A site made of helix surface and an adjoining glycine-containing loop poses an awkward chemical problem. Glycines offer no side chain to grip, while exposed backbone, amide and carboxylate groups give up their water only at a cost. A binder has to follow the shape of such a surface and also supply polar partners. The target here was a GYD domain-containing protein from Chloroflexota, possibly one domain of a longer chain, and the binder was a nanobody. All structures and binding outcomes below came from computation, and none was measured.

Target sequence: MAQYLWQSSLTSAAWKGIMSGDQSAISGELGSTAENFGGSVLHSWVAFGENDFIALVEMPSNENMAAFVLAMTVNGFYSQGKTTVLLSTDESGGALDQAAAYHNLG

Starting nanobody: QVQLVESGGGLVQAGGSLRLSCAASGFTLNSGVLHWYRQAPGKEREWVAAISLKTGNTHYADSVKGRFTISRDNAKNTVYLQMNSLKPEDTAVYYCNVRRSLPGGYTLDYWGQGTQVTVSS

The two are predicted to dock like this:
Amino acid sequence: MAQYLWQSSLTSAAWKGIMSGDQSAISGELGSTAENFGGSVLHSWVAFGENDFIALVEMPSNENMAAFVLAMTVNGFYSQGKTTVLLSTDESGGALDQAAAYHNLG
Amino acid sequence: QVQLVESGGGLVQAGGSLRLSCAASGFTLNSGVLHWYRQAPGKEREWVAAISLKTGNTHYADSVKGRFTISRDNAKNTVYLQMNSLKPEDTAVYYCNVRRSLPGGYTLDYWGQGTQVTVSS
């Protein structure tokens, strides 16, 4: 399983739903959609800043994460999504070892 | 009472096959994701495979692709892991896990007790 940080802006439709008390539809749809692609939403936040919504997502593969993002984009509640692939400690350590070997540093 | 029970573990020689079962009681395997994890002695728990219970789509770790296959029997409320071409490094306790999102932002997370798989060289 791989982890991703997904950051997006909420559309007017999403904000109208939240303001009218339908927050569970957005959080429930997010979680159930992730499950359809074999993953989970581990955490989510409403944020103030460049993005309105941030989620930590776990997926079996990049392809599954891409399908999730496309599905969420089509539903009309999210826009301008940014996906960051997160590395485990073992993955980041392995990348550092390879880069050090290339430069003869380790 | 919600329960997941794994079965079908045992001792097998390298190159052999086993089929694990995960039977659910107290709920229906019709939504969420059913995962298989494994844990070898002294190692962290490793994700092996998953099935999206609503769609039936299956997903595999690279280390098991082409050797392991998830299937299910809805009448028995059971998911199977067919493990072929077993290797000594597949030796672990295998766990079944179901994760399901609920309305209101709650997540159900159920674990079985595990079944031992031992692959001898």
């Amino acid at each position: 399983m791989a982890q991703y940080l997904w950051q997006s802006s909420l559309t007017s439709a999403a904000w109208k739903g939240i303001m009218s008390g339908d927050q569970s539809a957005i959080s429930g749809e997010l979680g159930s959609t992730a499950e359809n692609f074999g993953g989970s939403v581990l955490h989510s936040w409403v944020a103030f800043g460049e993005n309105d919504f941030i989620a930590l997502v776990e997926m079996p593969s990049n392809e599954n994460m891409a399908a999730f993002v496309l599905a969420m984009t089509v539903n009309g509640f999210y826009s301008q999504g940014k996906t960051t692939v997160l590395l485990s400690t073992d993955e980041s350590g392995g990348a550092l070892d390879q880069a050090a070997a290339y430069h003869n540093l380790g | 009472q919600v329960q997941l029970v794994e079965s079908g573990g045992g001792l097998v020689q390298a190159g052999g096959s086993l089929r694990l079962s995960c039977a659910a009681s107290g709920f229906t395997l019709n939504s969420g994701v059913l995962h298989w994890y494994r844990q070898a002695p002294g190692k962290e728990r490793e994700w092996v495979a998953a099935i999206s219970l609503k769609t039936g789509n299956t997903h595999y770790a690279d280390s098991v692709k082409g050797r392991f296959t998830i299937s299910r029997d809805n009448a028995k409320n059971t998911v199977y892991l067919q493990m072929n071409s077993l290797k000594p490094e597949d030796t672990a306790v295998y766990y079944c896990n179901v994760r399901r999102s609920l309305p209101g932002g709650y997540t159900l997370d159920y674990w079985g007790q595990g079944t031992q798989v031992t692959v001898s060289s």

Residues are numbered sequentially along each chain, not by an antibody convention. At the start, the binder's CDR1 residue Val33 lay against target Glu35 and Gly38. Binder His35 and framework Trp47 touched target Met1, and Trp47 also reached target Pro60. CDR2 met the target's Glu35 to Gly38 stretch, while CDR3 met the helix at Gly31 and Glu35. Each design made one substitution in the current lead, the best binder up to that point.

The first design, R100Q, replaced a CDR3 arginine that only grazed target Glu35. It was predicted to be neutral for binding and was not kept. Glutamine grazed the same residue. An arginine near a glutamate suggests a salt bridge, but this pair apparently contributed little.

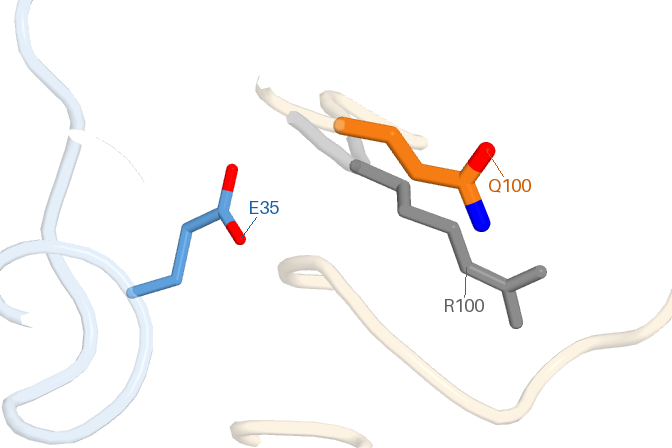
R100Q near target Glu35, with the old side chain in gray, the new one in orange and target residues in blue. Here and below, any dashes link polar atoms that lie close in one sampled model; the text follows the consensus of the predictions, so the two can differ.

In CDR2, H59F replaced a histidine that rested on target Gly38 and Pro60. The computed verdict was improved binding, and this design became the current lead. Phenylalanine kept both contacts and added target Phe37 and Asn64. A slightly larger, nonpolar ring probably covered this patch more fully, with no ring nitrogens to strip of water.

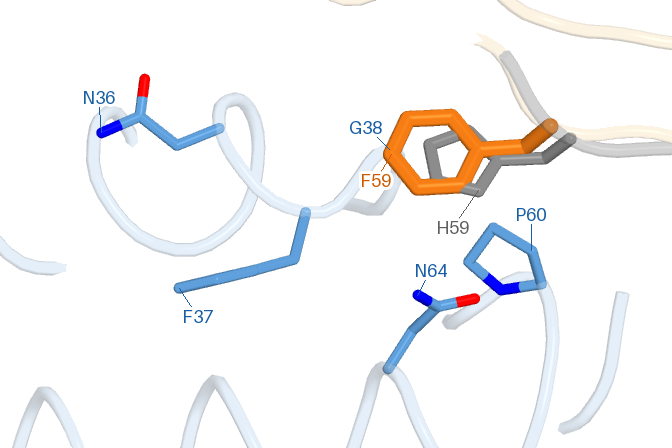
H59F beside target Phe37, Gly38, Pro60 and Asn64.

F59G then removed the ring that spanned target Phe37, Gly38, Pro60 and Asn64. Relative to the current lead, it greatly weakened the predicted association. No reliable bound arrangement emerged, so there were no new contacts to read. Lost packing was the likely cause, perhaps compounded by a more flexible backbone.

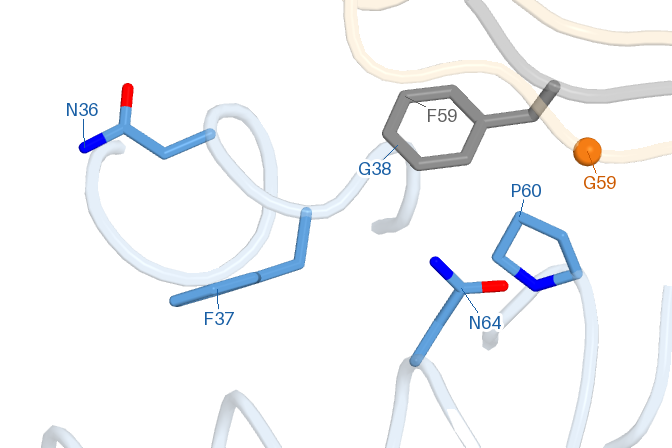
F59G with target Phe37, Gly38, Pro60 and Asn64.

S52Y changed a CDR2 serine that, in the current lead, hydrogen bonded to the backbone of target Glu35. This binder was expected to bind far more weakly, and it could not be placed on the target with confidence. A serine that reaches the opposing backbone sits very close to it, probably leaving no room for a phenol ring.

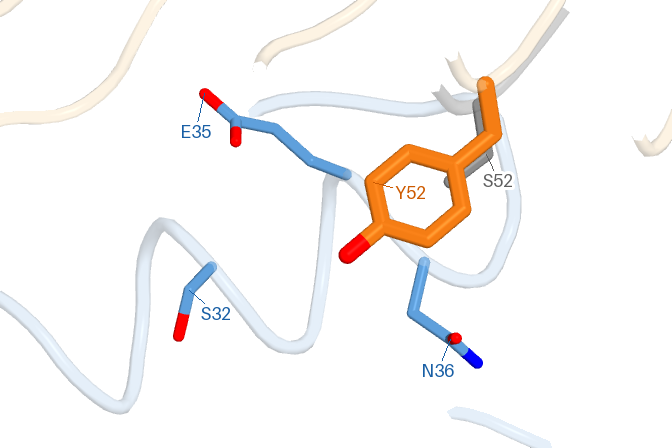
S52Y near target Ser32, Glu35 and Asn36.

Ser101 in CDR3 lay on target Gly31 and hydrogen bonded to target Glu35 through both its backbone and its side chain. The substitution S101Y was predicted to reduce affinity sharply, and it left no trustworthy model of the complex. Tyrosine retains a hydroxyl but holds it much farther out, so it probably could not reproduce the serine's bond and crowded the helix as well.

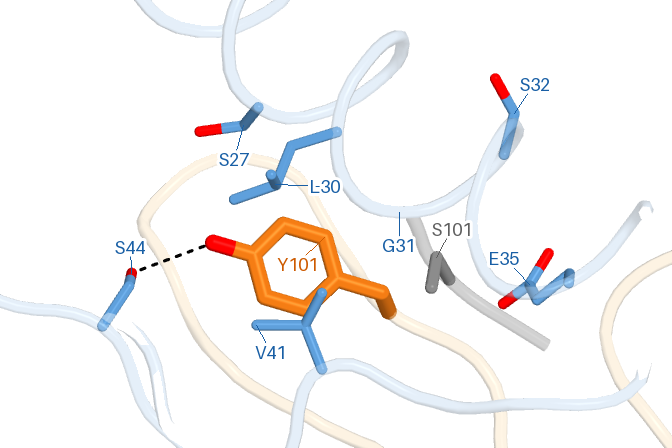
S101Y among target Ser27, Gly31, Ser32 and Glu35.

Next door, L102E put a negative charge in place of a leucine that had no persistent contact with the target. The modelled affinity was essentially unchanged, and the current lead stayed. Glutamate found no partner either, which suggested that this side chain lay outside the interface.

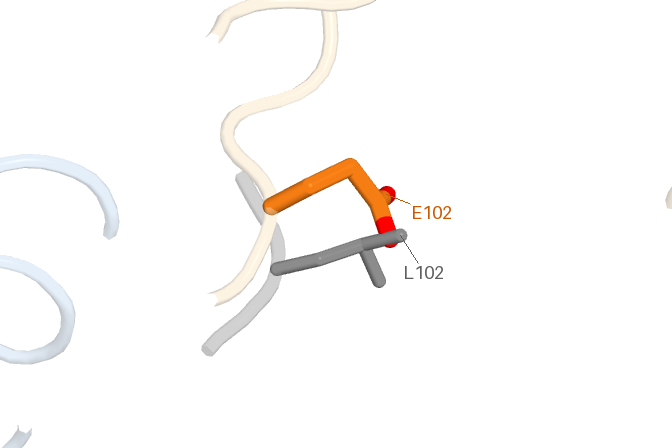
L102E, with no target residue close enough to be drawn.

S101I returned to the serine that touched target Gly31 and bonded to Glu35. It was predicted to be strongly unfavorable for binding, again without a dependable bound structure. Isoleucine has no hydroxyl and branches next to the backbone. Together with tyrosine, it suggested that this position needed a small polar residue, although size and hydrogen bonding were not tested separately.

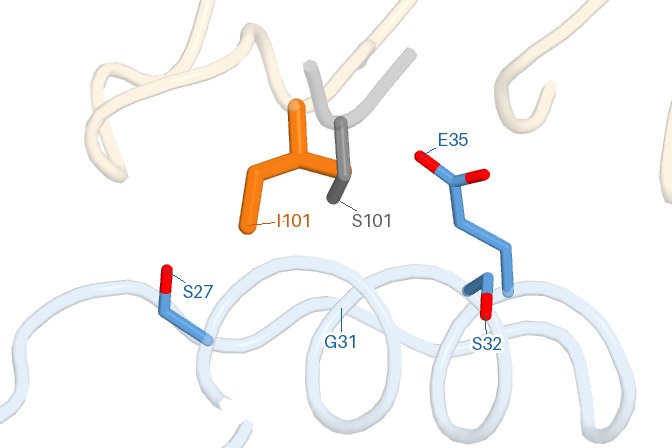
S101I near target Ser27, Gly31, Ser32 and Glu35.

F59Q placed a flexible amide where the ring had covered target Phe37, Gly38, Pro60 and Asn64. The prediction was for much weaker binding than the current lead. Of those partners, glutamine kept only Pro60. Binder Asn57 gained a hydrogen bond to the backbone of target Asn36, but this apparently could not make up for the lost ring.

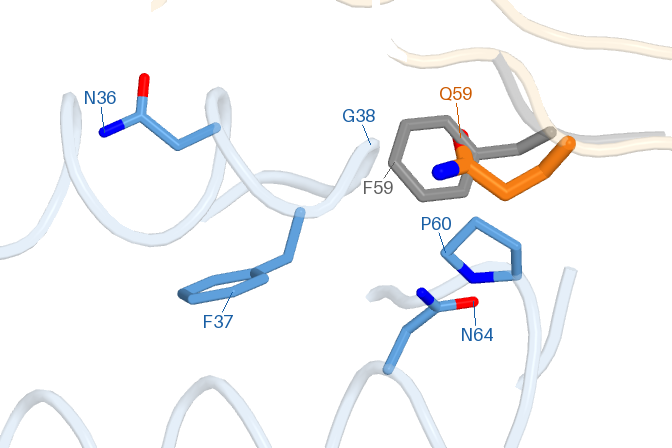
F59Q facing target Phe37, Gly38, Pro60 and Asn64.

P103L exchanged a CDR3 proline that just brushed target Ser24. It weakened the modelled association and was dropped. Leucine lightly touched target Ser24 and Gly28, so the contacts did not explain the loss. Proline restricts the backbone and may have helped hold the loop in shape near binder Ser101.

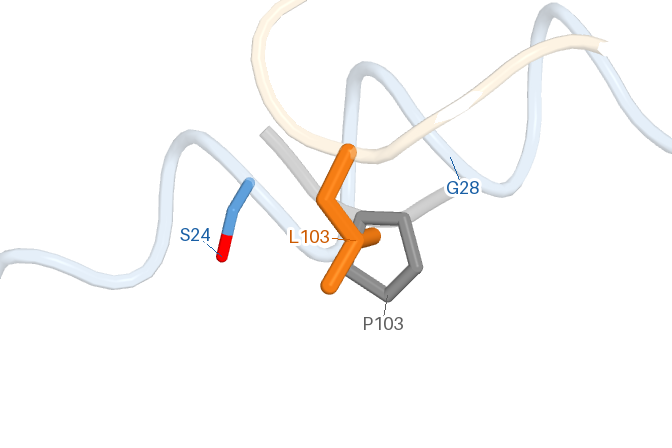
P103L near target Ser24 and Gly28.

G104Y added a ring to a CDR3 glycine that made only faint contact with target Ser24 and Ser27. The resulting binder was expected to bind about as strongly as the current lead and was not adopted. Tyrosine settled against target Ser24. There seemed to be room at this edge, but covering one small polar residue brought no evident benefit.

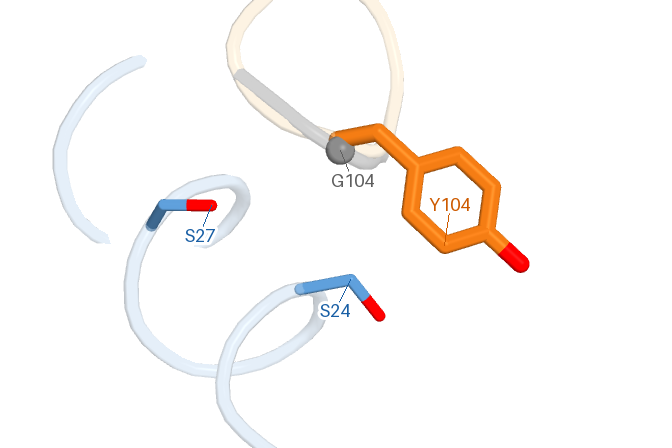
G104Y near target Ser24 and Ser27.

Back in CDR2, T55L replaced a threonine that leaned on target Asn36. It was predicted to preserve affinity, and threonine stayed. Leucine also leaned on Asn36, while binder Val33 lost its contact with target Glu35. Extra hydrocarbon probably had little to offer an amide.

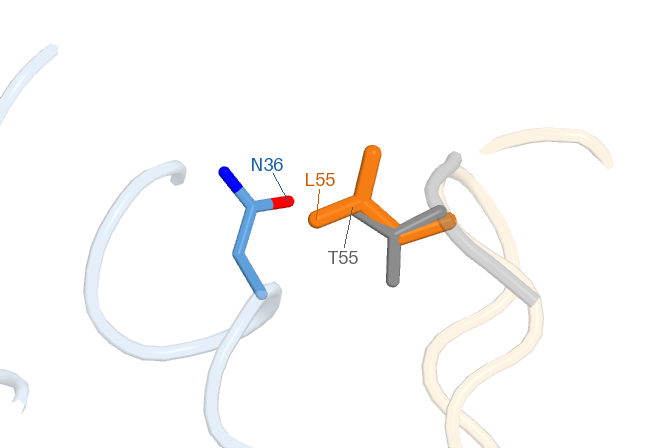
T55L beside target Asn36.

L102I rearranged the branching of the leucine that lacked any lasting target contact. The binder showed no appreciable change in computed affinity, so leucine remained. Isoleucine likewise stayed clear of the target. With glutamate also tolerated, this position appeared insensitive to both shape and charge.

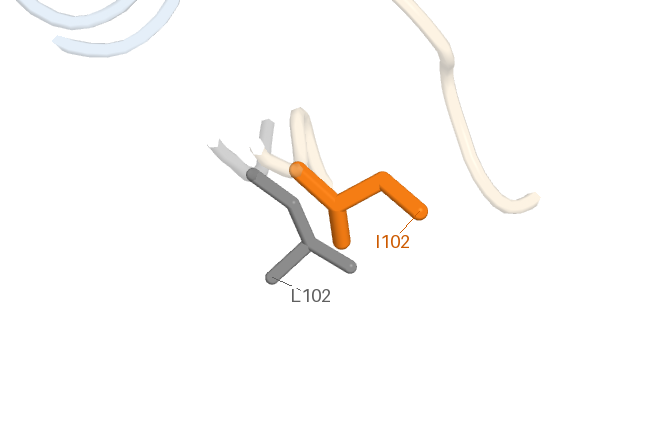
L102I, with no target residue near enough to appear.

T55S removed a methyl group from the threonine resting on target Asn36. It was predicted to be favorable for binding and joined Phe59 in the current lead. Serine hydrogen bonded to Asn36, and binder Asn57 gained a bond to that residue's backbone. Without the methyl, the hydroxyl may have turned more freely toward the amide, making an interaction that leucine could not offer.

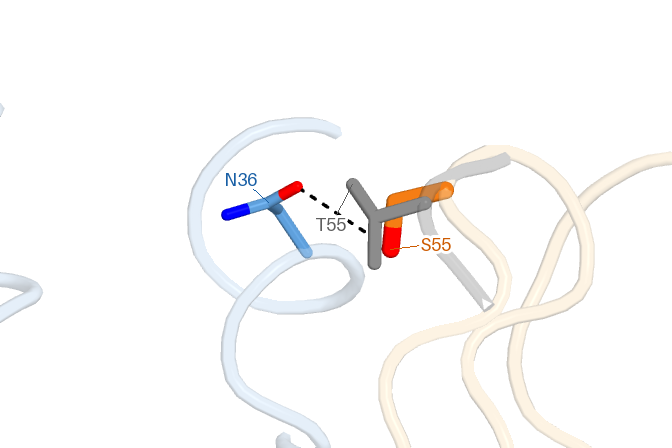
T55S beside target Asn36.

In CDR1, G32K introduced a long, positive side chain at a glycine that scarcely touched target Glu35. The computed result was far weaker binding, with no convincing placement on the target. The nearby opposite charge was evidently not enough. Lysine may have lacked room, or the loop may have needed a backbone conformation that glycine adopts most easily.

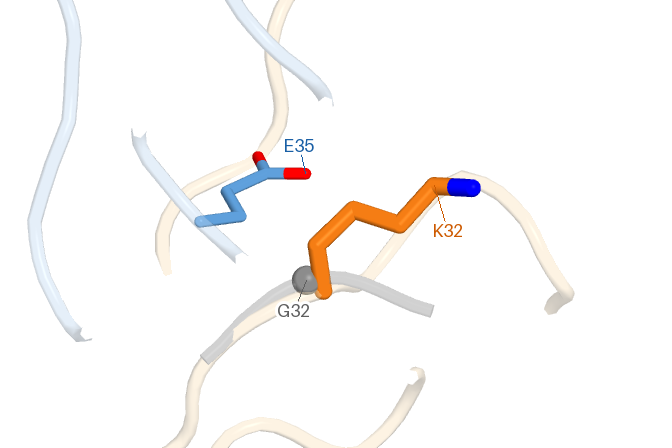
G32K near target Glu35.

S52N enlarged the serine that bonded to the backbone of target Glu35 and, in this lead, also lay against Asn36. The substitution weakened the predicted association. Asparagine kept the Glu35 bond but lost the Asn36 contact, and binder Asn57 lost its bond to the Asn36 backbone. Framework Glu44 also came against target Asp90, a like charge. The larger side chain probably shifted the binder enough to disturb its neighbors.

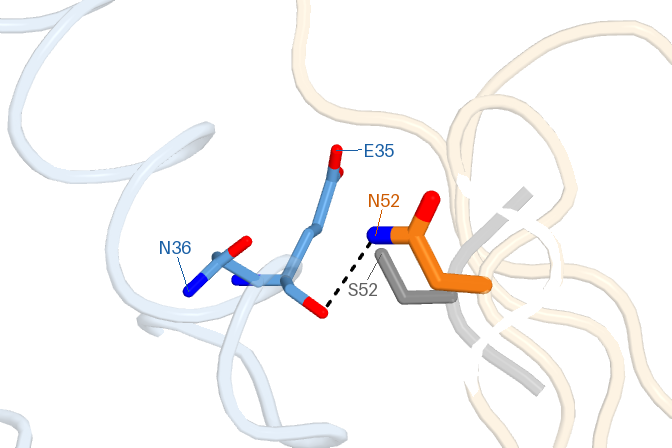
S52N beside target Glu35 and Asn36.

S52T added just a methyl group to the same serine, with its Glu35 backbone bond and Asn36 contact. This binder was expected to bind much more weakly than the current lead. Threonine still touched target Asn36, but the Glu35 bond was gone, as was the bond from binder Asn57. Branching probably kept the hydroxyl from its partner. Tyrosine, asparagine and threonine were thus all consistent with a tight space best suited to serine.

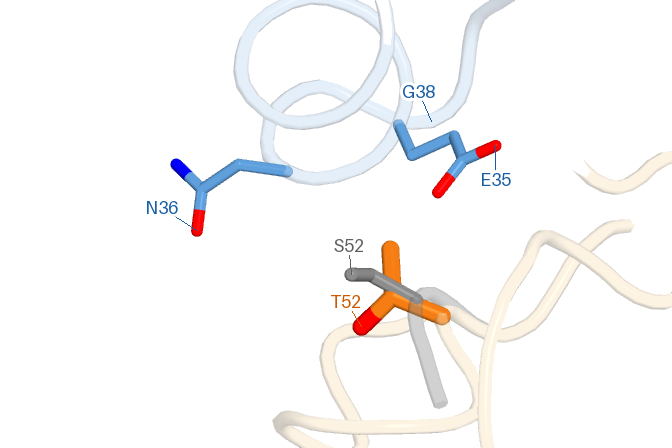
S52T near target Glu35, Asn36 and Gly38.

F59Q was also made in the lead carrying Ser55, where the ring still covered target Phe37, Gly38, Pro60 and Asn64. It was predicted to reduce affinity, though less severely than before. Glutamine touched Pro60 and hydrogen bonded to Asn64, while binder Ser52 gained bonds to the backbone of target Asn36 and Gly38. These may have softened the loss, but broad ring contact still seemed to be worth more.

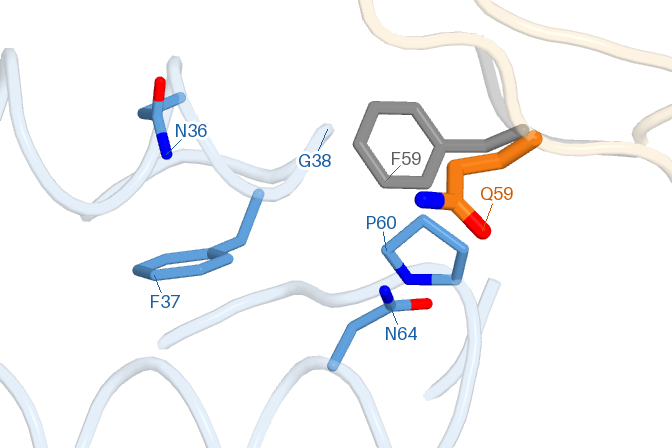
F59Q in the Ser55 background, with target Phe37, Gly38, Pro60 and Asn64.

A50T enlarged a CDR2 alanine that made no consistent contact with the target. The binder showed a gain in predicted affinity and became the current lead. Threonine reached target Gly38. Because glycine leaves its backbone exposed, a modestly larger side chain could plausibly fill a gap that alanine had left open.

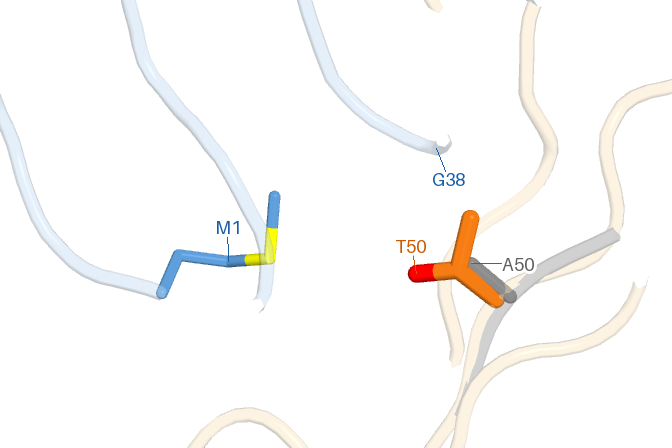
A50T near target Met1 and Gly38.

That design was the best overall. It carried H59F, T55S and A50T, all in CDR2, and was predicted to bind far better than the starting nanobody.

Final nanobody: QVQLVESGGGLVQAGGSLRLSCAASGFTLNSGVLHWYRQAPGKEREWVATISLKSGNTFYADSVKGRFTISRDNAKNTVYLQMNSLKPEDTAVYYCNVRRSLPGGYTLDYWGQGTQVTVSS

Its modelled interface was only moderately certain. It included a salt bridge from binder Arg99 to target Glu58, and it placed binder Glu44 close to the like-charged target Asp90. The Asn57 bond to the target Asn36 backbone persisted, but Ser55 was no longer among the clear contacts, so its own hydrogen bond deserved some caution.

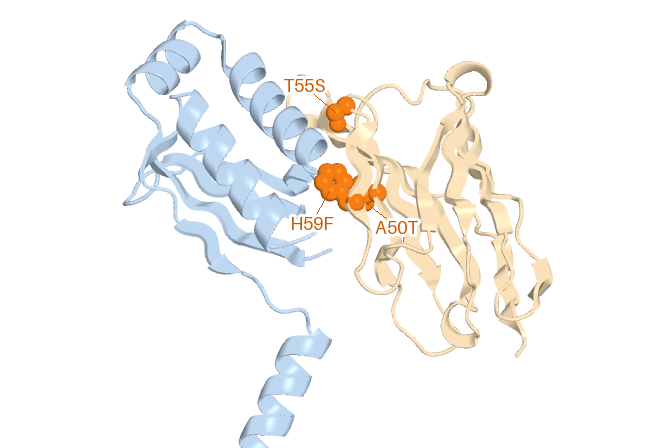
The final complex, with the target in pale blue, the binder in pale orange and the side chains that differ from the start as orange spheres.

For this target, the predictions favored a nonpolar aromatic ring at binder position 59, spread across target Phe37, Gly38, Pro60 and Asn64, and a threonine at 50 to reach Gly38. Along the target helix they favored small polar side chains: serine at 52 for the Glu35 backbone, serine at 101 for Gly31 and Glu35, and serine at 55 near Asn36. Binder Val33, His35, Trp47, Asn57 and Arg99 completed the interface but were never varied. Positions 100, 102 and 104 tolerated the substitutions tried without benefit. The predictions argued against enlarging Ser52 or Ser101, putting lysine at Gly32, replacing Pro103 with leucine, or trading the ring at 59 for glycine or a flexible amide.